Engineer: The target is a bacterial DUF1801 domain-containing protein: MQRKLDSPEAYRKAVPEHQKELFEKVRAAIFEAVPEIEEINEFGMLGYPGLANLAAQKHHVSLYVLPEILAKHKDRFPGTSCGKSCLRFKKADQADSEKLVKLLKEVRKTRLARE

The starting nanobody, numbered sequentially along the chain, is: QVQLQESGGGLVQPGGSLRLSCAASGSIREIVLMGWYRQTPGNQRELVATIILGRIIRYADSLKGRFTISRENAENTVYLQMNSLKPEDTAIYYCKYIAFRDPRRVAEYWGQGTQVTVSS

Co-folded model of the target and the binder:
Amino acid sequence: MQRKLDSPEAYRKAVPEHQKELFEKVRAAIFEAVPEIEEINEFGMLGYPGLANLAAQKHHVSLYVLPEILAKHKDRFPGTSCGKSCLRFKKADQADSEKLVKLLKEVRKTRLARE
Amino acid sequence: QVQLQESGGGLVQPGGSLRLSCAASGSIREIVLMGWYRQTPGNQRELVATIILGRIIRYADSLKGRFTISRENAENTVYLQMNSLKPEDTAIYYCKYIAFRDPRRVAEYWGQGTQVTVSS
């Protein structure tokens, strides 16, 4: 029997309605930044190999990215909580699409330079 | 195979209005984003507007208040209502969809463009 949460579609459908707009806004920025990126499930969240992980959590949406790039961009997201490797958004207006796309493009560029 | 077709462009006087539409044909998987971009000679395509889930909308700052993006809920059609048009809005307008091409990967789909000319 296949579990529905084992696919990106199943994960997306399981996102609580109150987080759906914020979640999809961050997810869309990933695809805008890297138009050929793969989307998979891994570790109970969405994965974008070589780029990011995305999770809808109880009270926020978490975007996980390369720590050294995050450190350069974290001050561009006022009102958000920032760990070493993630940004935590509570509201859609905290997740500025243009700034997210810029951050994500830099992550991709850095990872490609290291391969 | 997905194809996008714009319509509604043309020639208008300054201050006039146009409504662009973009319809998708073919078998379309999940659409992540729909949007409009424009291009003048010698420049890169620039953002006009995007819409996600039919309700998460982003506009280029300079166009806010004059242009409105919307989506037909049951159809794969996106619209751009352009009001108070100015000569600097003269451009080729392209629609763009980001949609899955297989279960794990998206692609960008672009229309062929529709000319909007605002003549003084």

Analyst: All the structures and binding outcomes here come from computation, not measurement.

Engineer: What does V32Y do? This CDR1 valine rests against the target's helical A28 and F31.

Analyst: It is predicted to impair binding severely, and no reliable complex emerges. Tyrosine is probably too bulky for this hydrophobic spot.

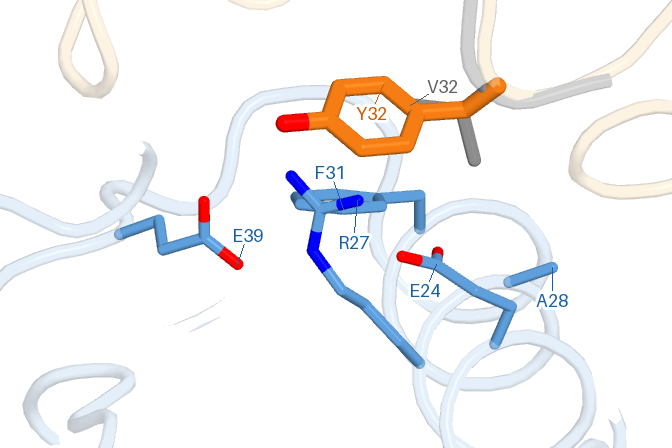
V32Y overlaid on the parent's pose near target A28 and F31, with the old side chain gray, the new one orange and target residues blue. The close-ups each come from a single predicted structure, whose polar contacts are dashed; some don't hold up in repeat predictions, and the text doesn't count them.

Engineer: And L53R, in CDR2, where leucine lies against target K20 and E24?

Analyst: Predicted affinity decreases sharply, and the binding position becomes uncertain. Arginine could in principle pair with E24, but its length or its charge near K20 may interfere.

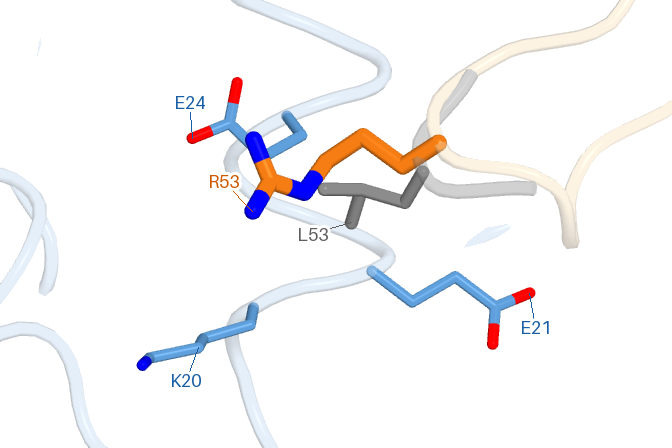
L53R with target K20, E21 and E24.

Engineer: What about L53F/R101F, changing that same leucine and a CDR3 arginine with no stable contact?

Analyst: This is a much poorer predicted binder, without a dependable pose. Position 53 may dislike bulk, though R101F could also contribute.

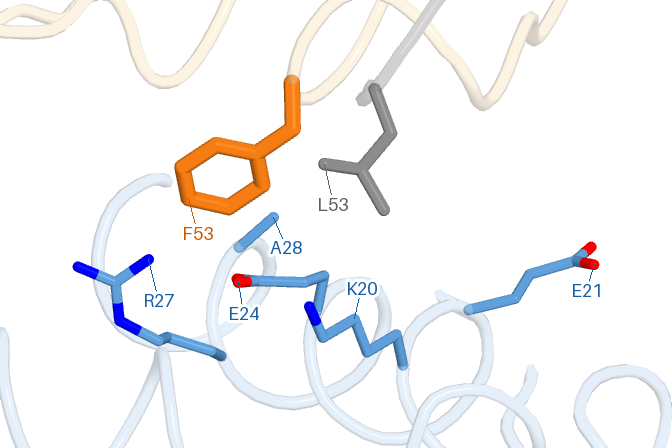
L53F near target K20, E21 and E24.

Engineer: R58 in CDR2 forms a salt bridge with target E32 and touches S97. How does R58Q fare?

Analyst: The calculation strongly disfavors it and cannot place it reliably. Neutral glutamine cannot form that salt bridge, which suggests the pairing matters.

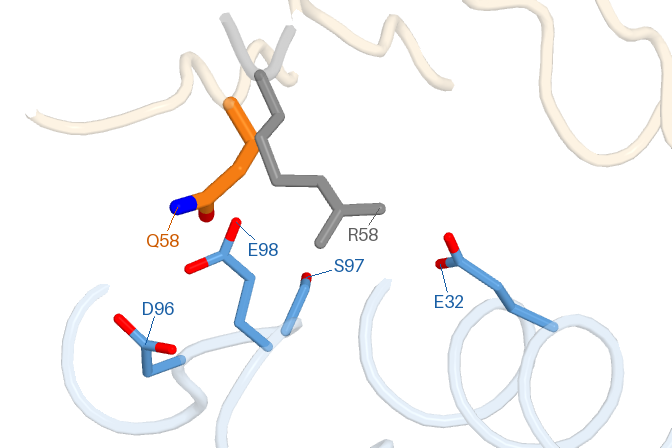
R58Q with target E32 and S97.

Engineer: Consider G54Y/R55G/D102N/V106G. In CDR2, R55 pairs with target E21, and in CDR3, V106 touches target F31. G54 and D102 have no lasting contacts.

Analyst: Predicted affinity increases greatly, and this becomes the parent sequence. Y54 lies across target K20, E21 and E24, while G55 and N102 make no steady contact. G106 hydrogen-bonds backbone to backbone with target I37, as A107 does with target P35. R105 bonds to the target's E36 backbone, and I52 reaches target K25. Tyrosine's broad ring and a closer fit of CDR3 may both help, but no substitution can be credited alone.

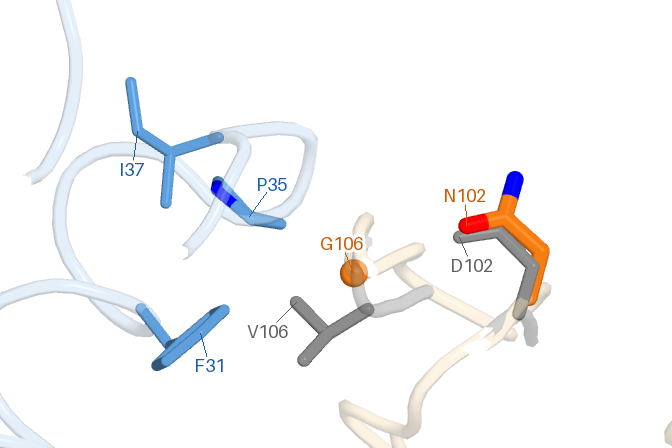
V106G and D102N with target F31, P35 and I37.

Engineer: Next is E30Q/V32P/L53S/R104S. CDR1's E30 pairs with target R12 and R27, despite the like-charged E24 nearby. V32 touches target A28 and F31, and L53 touches E24. CDR3's R104 pairs with target E38 and shares a backbone hydrogen bond with E39.

Analyst: It is far inferior by the score, with no trustworthy pose. Removing the charges at 30 and 104, or constraining CDR1 with proline, could be responsible.

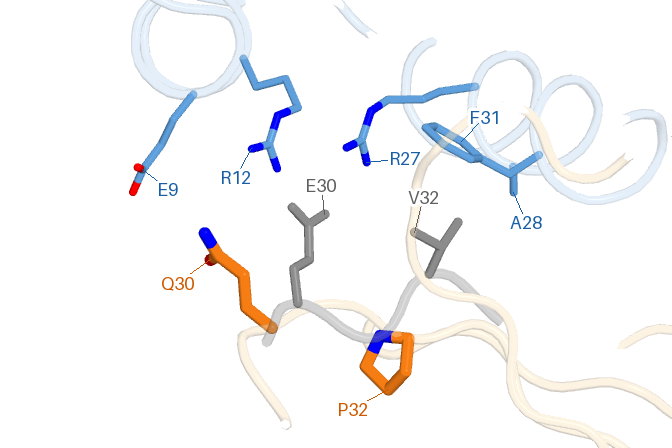
E30Q and V32P overlaid on the parent's pose near target R12, R27, A28 and F31.

Engineer: How about F100V/R104V/A107M/E108T, all in CDR3? F100 touches target F31, and R104 holds E38 and E39. A107 bonds to the backbone of target P35, which E108 also touches.

Analyst: Together they are predicted to impair binding greatly. V100 still meets target F31. V104 touches target P8 and E39 and keeps the backbone bond, but the salt bridge is gone. M107 and T108 only graze P35. The weakened hold on this target loop plausibly contributes.

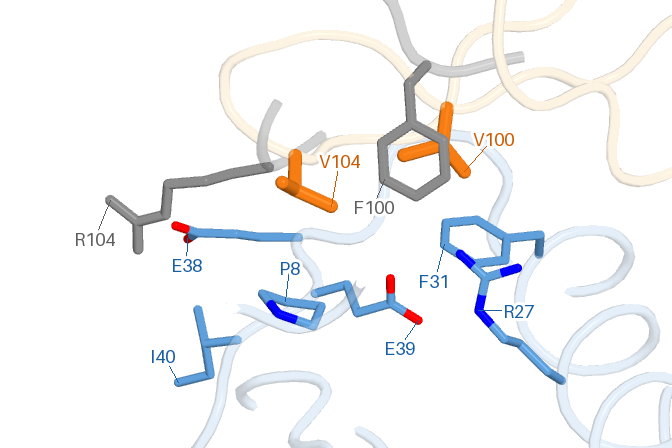
R104V and F100V with target P8, F31, E38 and E39.

Engineer: And L33I/I56R/I98V/R105K? CDR1's L33 touches target E32, and CDR2's I56 touches E21 and K25. In CDR3, I98 meets target F31, E32 and P35, while R105 engages E36 and pairs with E38.

Analyst: The calculation disfavors this heavily and finds no convincing arrangement. Three substitutions are conservative, but I56R puts positive charge beside target K25. Their effects cannot be separated.

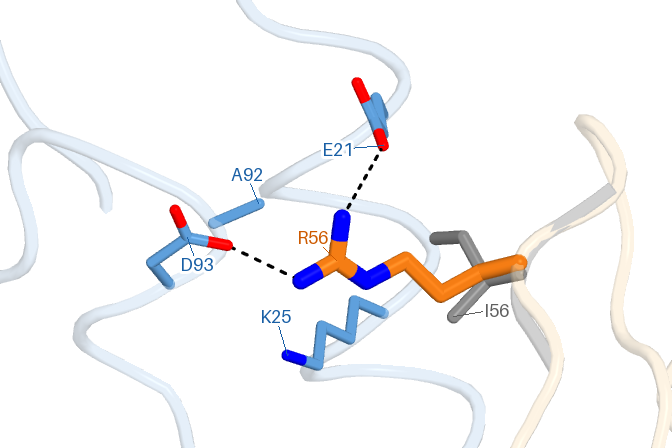
I56R with target E21 and K25.

Engineer: What of L33Q/I52L/I56L/R58G? L33 and R58 both engage target E32, with R58 also on S97. CDR2's I52 touches target K25 and A28, and I56 touches E21 and K25.

Analyst: It is a far poorer predicted binder, and its placement is unresolved. Losing R58's salt bridge is a likely contributor, given R58Q.

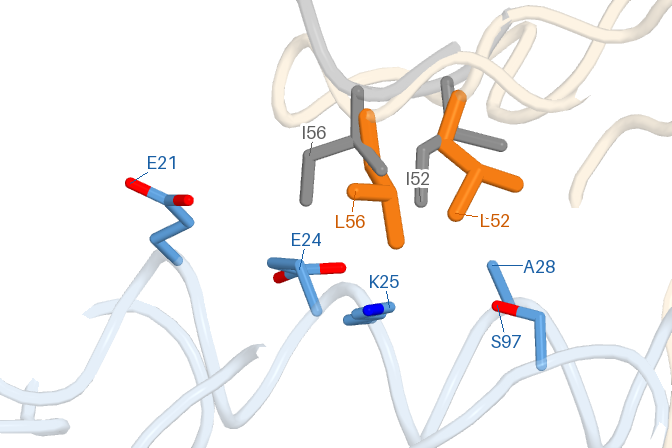
I52L and I56L overlaid on the parent's pose near target E21, K25 and A28.

Engineer: Take R101Y/G106A. R101 has no stable contact, and G106 bonds to the backbone of target I37.

Analyst: This is predicted to improve binding and is the new parent sequence. A106 rests on target F31, although the backbone bonds from 106 and 107 disappear. Y101 has no steady partner. A methyl group against the aromatic ring may help, but neither substitution is isolated.

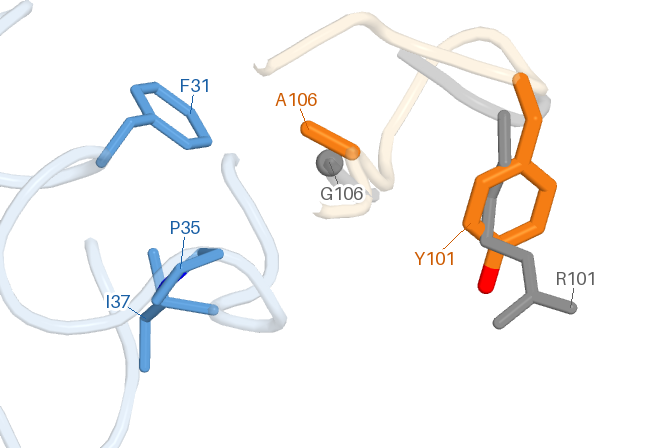
G106A and R101Y with target F31, P35 and I37.

Engineer: What happens with I56G/R105H? I56 covers target E21 and K25, and R105 pairs with E38 and bonds to the E36 backbone.

Analyst: Predicted affinity decreases. G56 loses its contacts, and H105 merely touches target E38. F100 gains target E39, while L53 leaves E24. Lost packing and lost charge pairing could both matter.

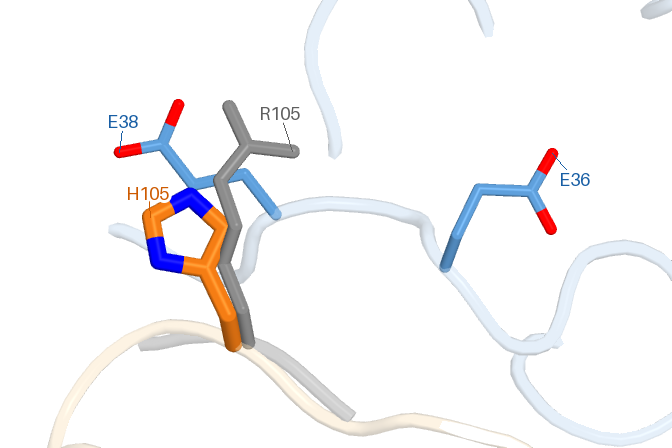
R105H with target E36 and E38.

Engineer: And I56L alone, at that contact with target E21 and K25?

Analyst: It is about level by the score, so the parent sequence stays. Leucine touches the same residues, suggesting that either aliphatic shape can cover their carbon chains.

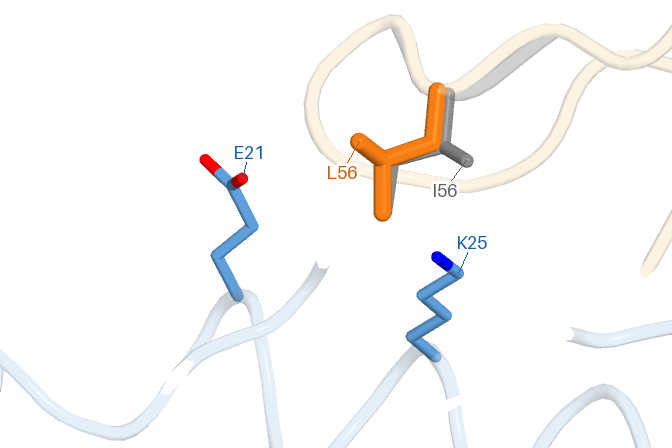
I56L with target E21 and K25.

Engineer: Now L53A/Y54R/I98L/A107Y. L53 touches target E24, and Y54 spans K20, E21 and E24. I98 meets target F31 and E32, and A107 just brushes P35.

Analyst: The mutant is much inferior by the score. R54 keeps the tyrosine's partners and pairs with target E17, binder R29 pairs with target E9, and L98 adds target P35. However, A53 and Y107 lack steady contacts, V32 leaves target F31, and R104 loses its packing against E38 and backbone bond with E39. The new salt bridges apparently cannot offset a disturbed fit elsewhere.

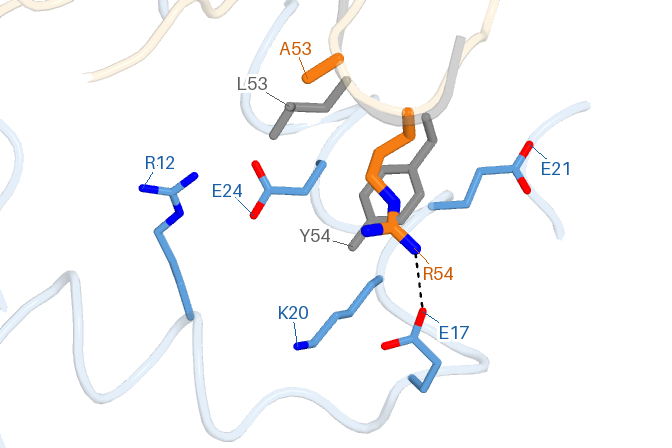
Y54R and L53A with target E17, K20, E21 and E24.

Engineer: What does L53A do by itself, shortening the side chain against target E24?

Analyst: The calculation favors it, and it becomes the parent sequence. A53 hardly reaches E24, so added contact does not explain the gain. A small residue may relieve crowding beside Y54. The previous mutant's decline therefore probably involves its other substitutions.

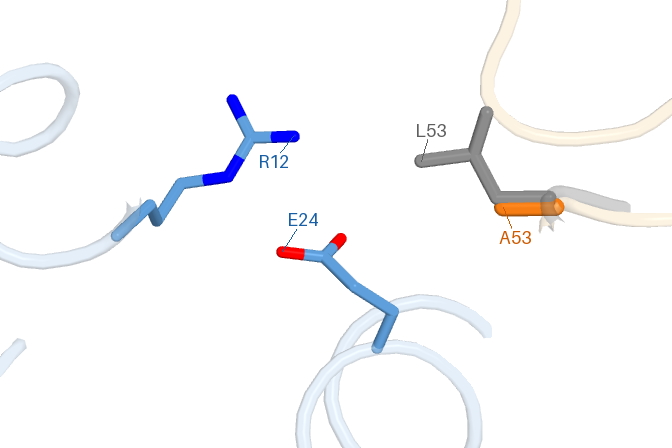
L53A with target R12 and E24.

Engineer: How does I98R fare, where isoleucine meets target F31, E32 and P35?

Analyst: It is predicted to impair binding drastically, leaving no credible pose. Even with E32 nearby, a long, charged side chain probably fits badly against F31 and P35.

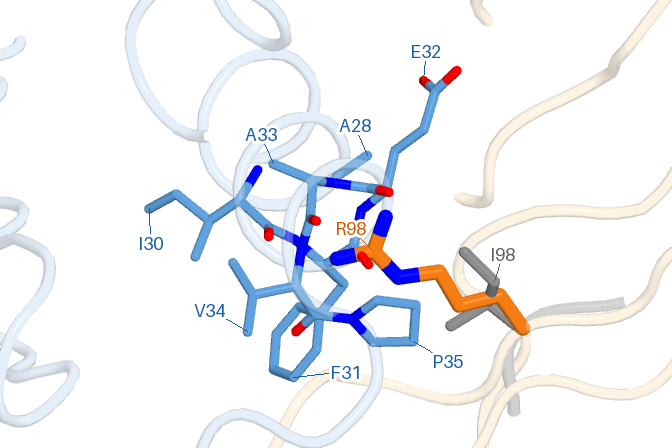
I98R overlaid on the parent's pose near target F31, E32 and P35.

Engineer: And Y54N/R58K? Y54 lies across target K20, E21 and E24, while R58 pairs with E32 and touches S97.

Analyst: Predicted affinity decreases steeply. N54 makes only a hydrogen bond to the target's E21 backbone. K58 keeps the salt bridge but misses S97, and I98 loses target E32. Preserving charge seems insufficient when this much packing goes, though either substitution could dominate.

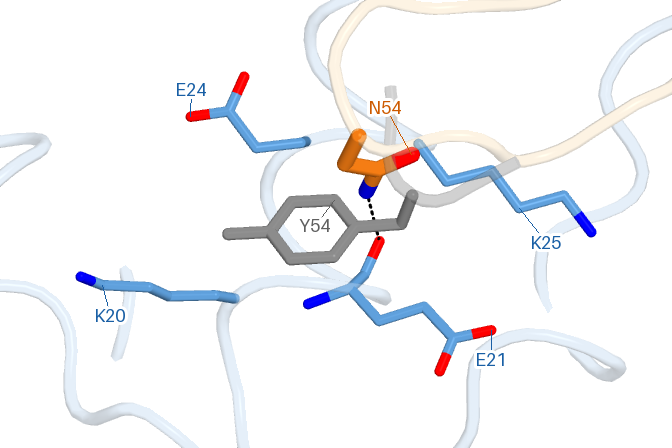
Y54N with target K20, E21 and E24.

Engineer: What about I52P/F100I? I52 touches target K25 and A28, and F100 touches R27 and F31.

Analyst: This is a much poorer predicted binder, with no settled pose. Proline may distort CDR2, and isoleucine lacks a flat ring to lay against R27 and F31.

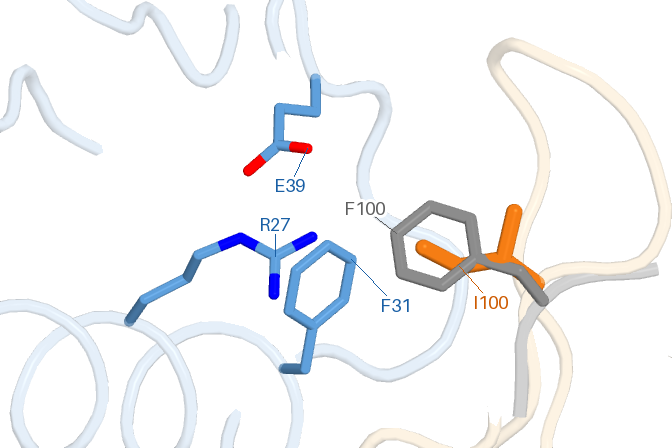
F100I with target R27, F31 and E39.

Engineer: And L33R, where leucine touches target E32?

Analyst: The calculation strongly disfavors it and gives no reliable complex. A salt bridge seems possible, but arginine may crowd a site where binder R58 already pairs with E32.

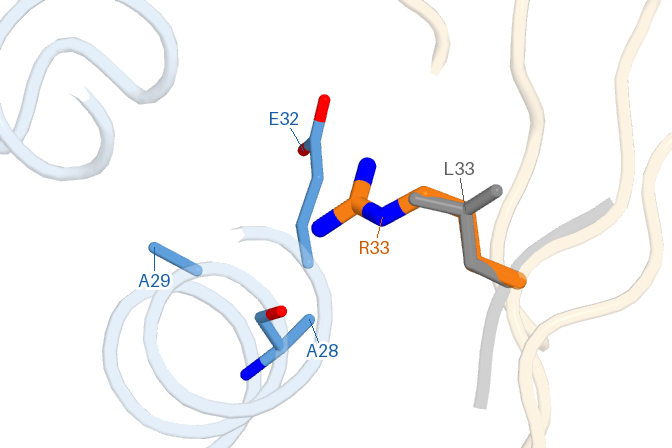
L33R overlaid on the parent's pose near target A28, A29 and E32.

Engineer: Which design is best overall, and what does this target want?

Analyst: The best carries L53A/G54Y/R55G/R101Y/D102N/V106A. It is a far better predicted binder than the start, with a confidently modelled interface: QVQLQESGGGLVQPGGSLRLSCAASGSIREIVLMGWYRQTPGNQRELVATIIAYGIIRYADSLKGRFTISRENAENTVYLQMNSLKPEDTAIYYCKYIAFYNPRRAAEYWGQGTQVTVSS

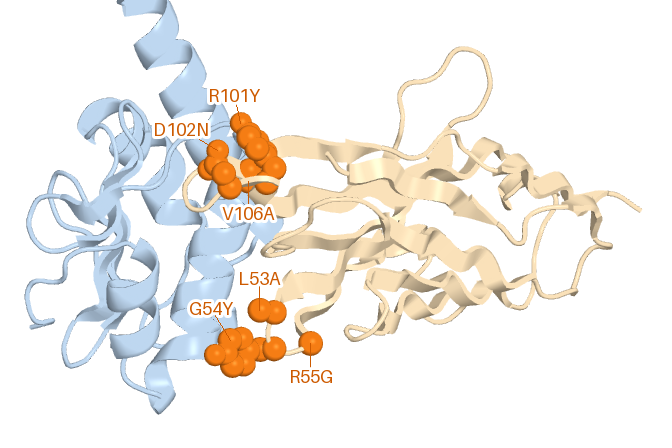
The final complex, with the target pale blue, the binder pale orange and side chains that differ from the start as orange spheres.

The predictions favor a close hydrophobic fit around target A28, F31 and P35, supplied by binder V32, I52, I98, F100 and A106. Along the same helix, they favor tyrosine at 54 over target K20, E21 and E24, a small residue at 53, isoleucine or leucine at 56, and leucine at 33 against target E32.

Around that core, they favor complementary charges: binder E30 for target R12 and R27, R58 for target E32, and R104 and R105 for target E38. Of these, only position 58 is changed in isolation, so the others are less certain, as is the individual value of Y54, F100 and A106.

The predictions argue against a bulky ring at 32, neutralizing 58, and arginine at 33, 53 or 98, even though a target glutamate lies beside each of those last three.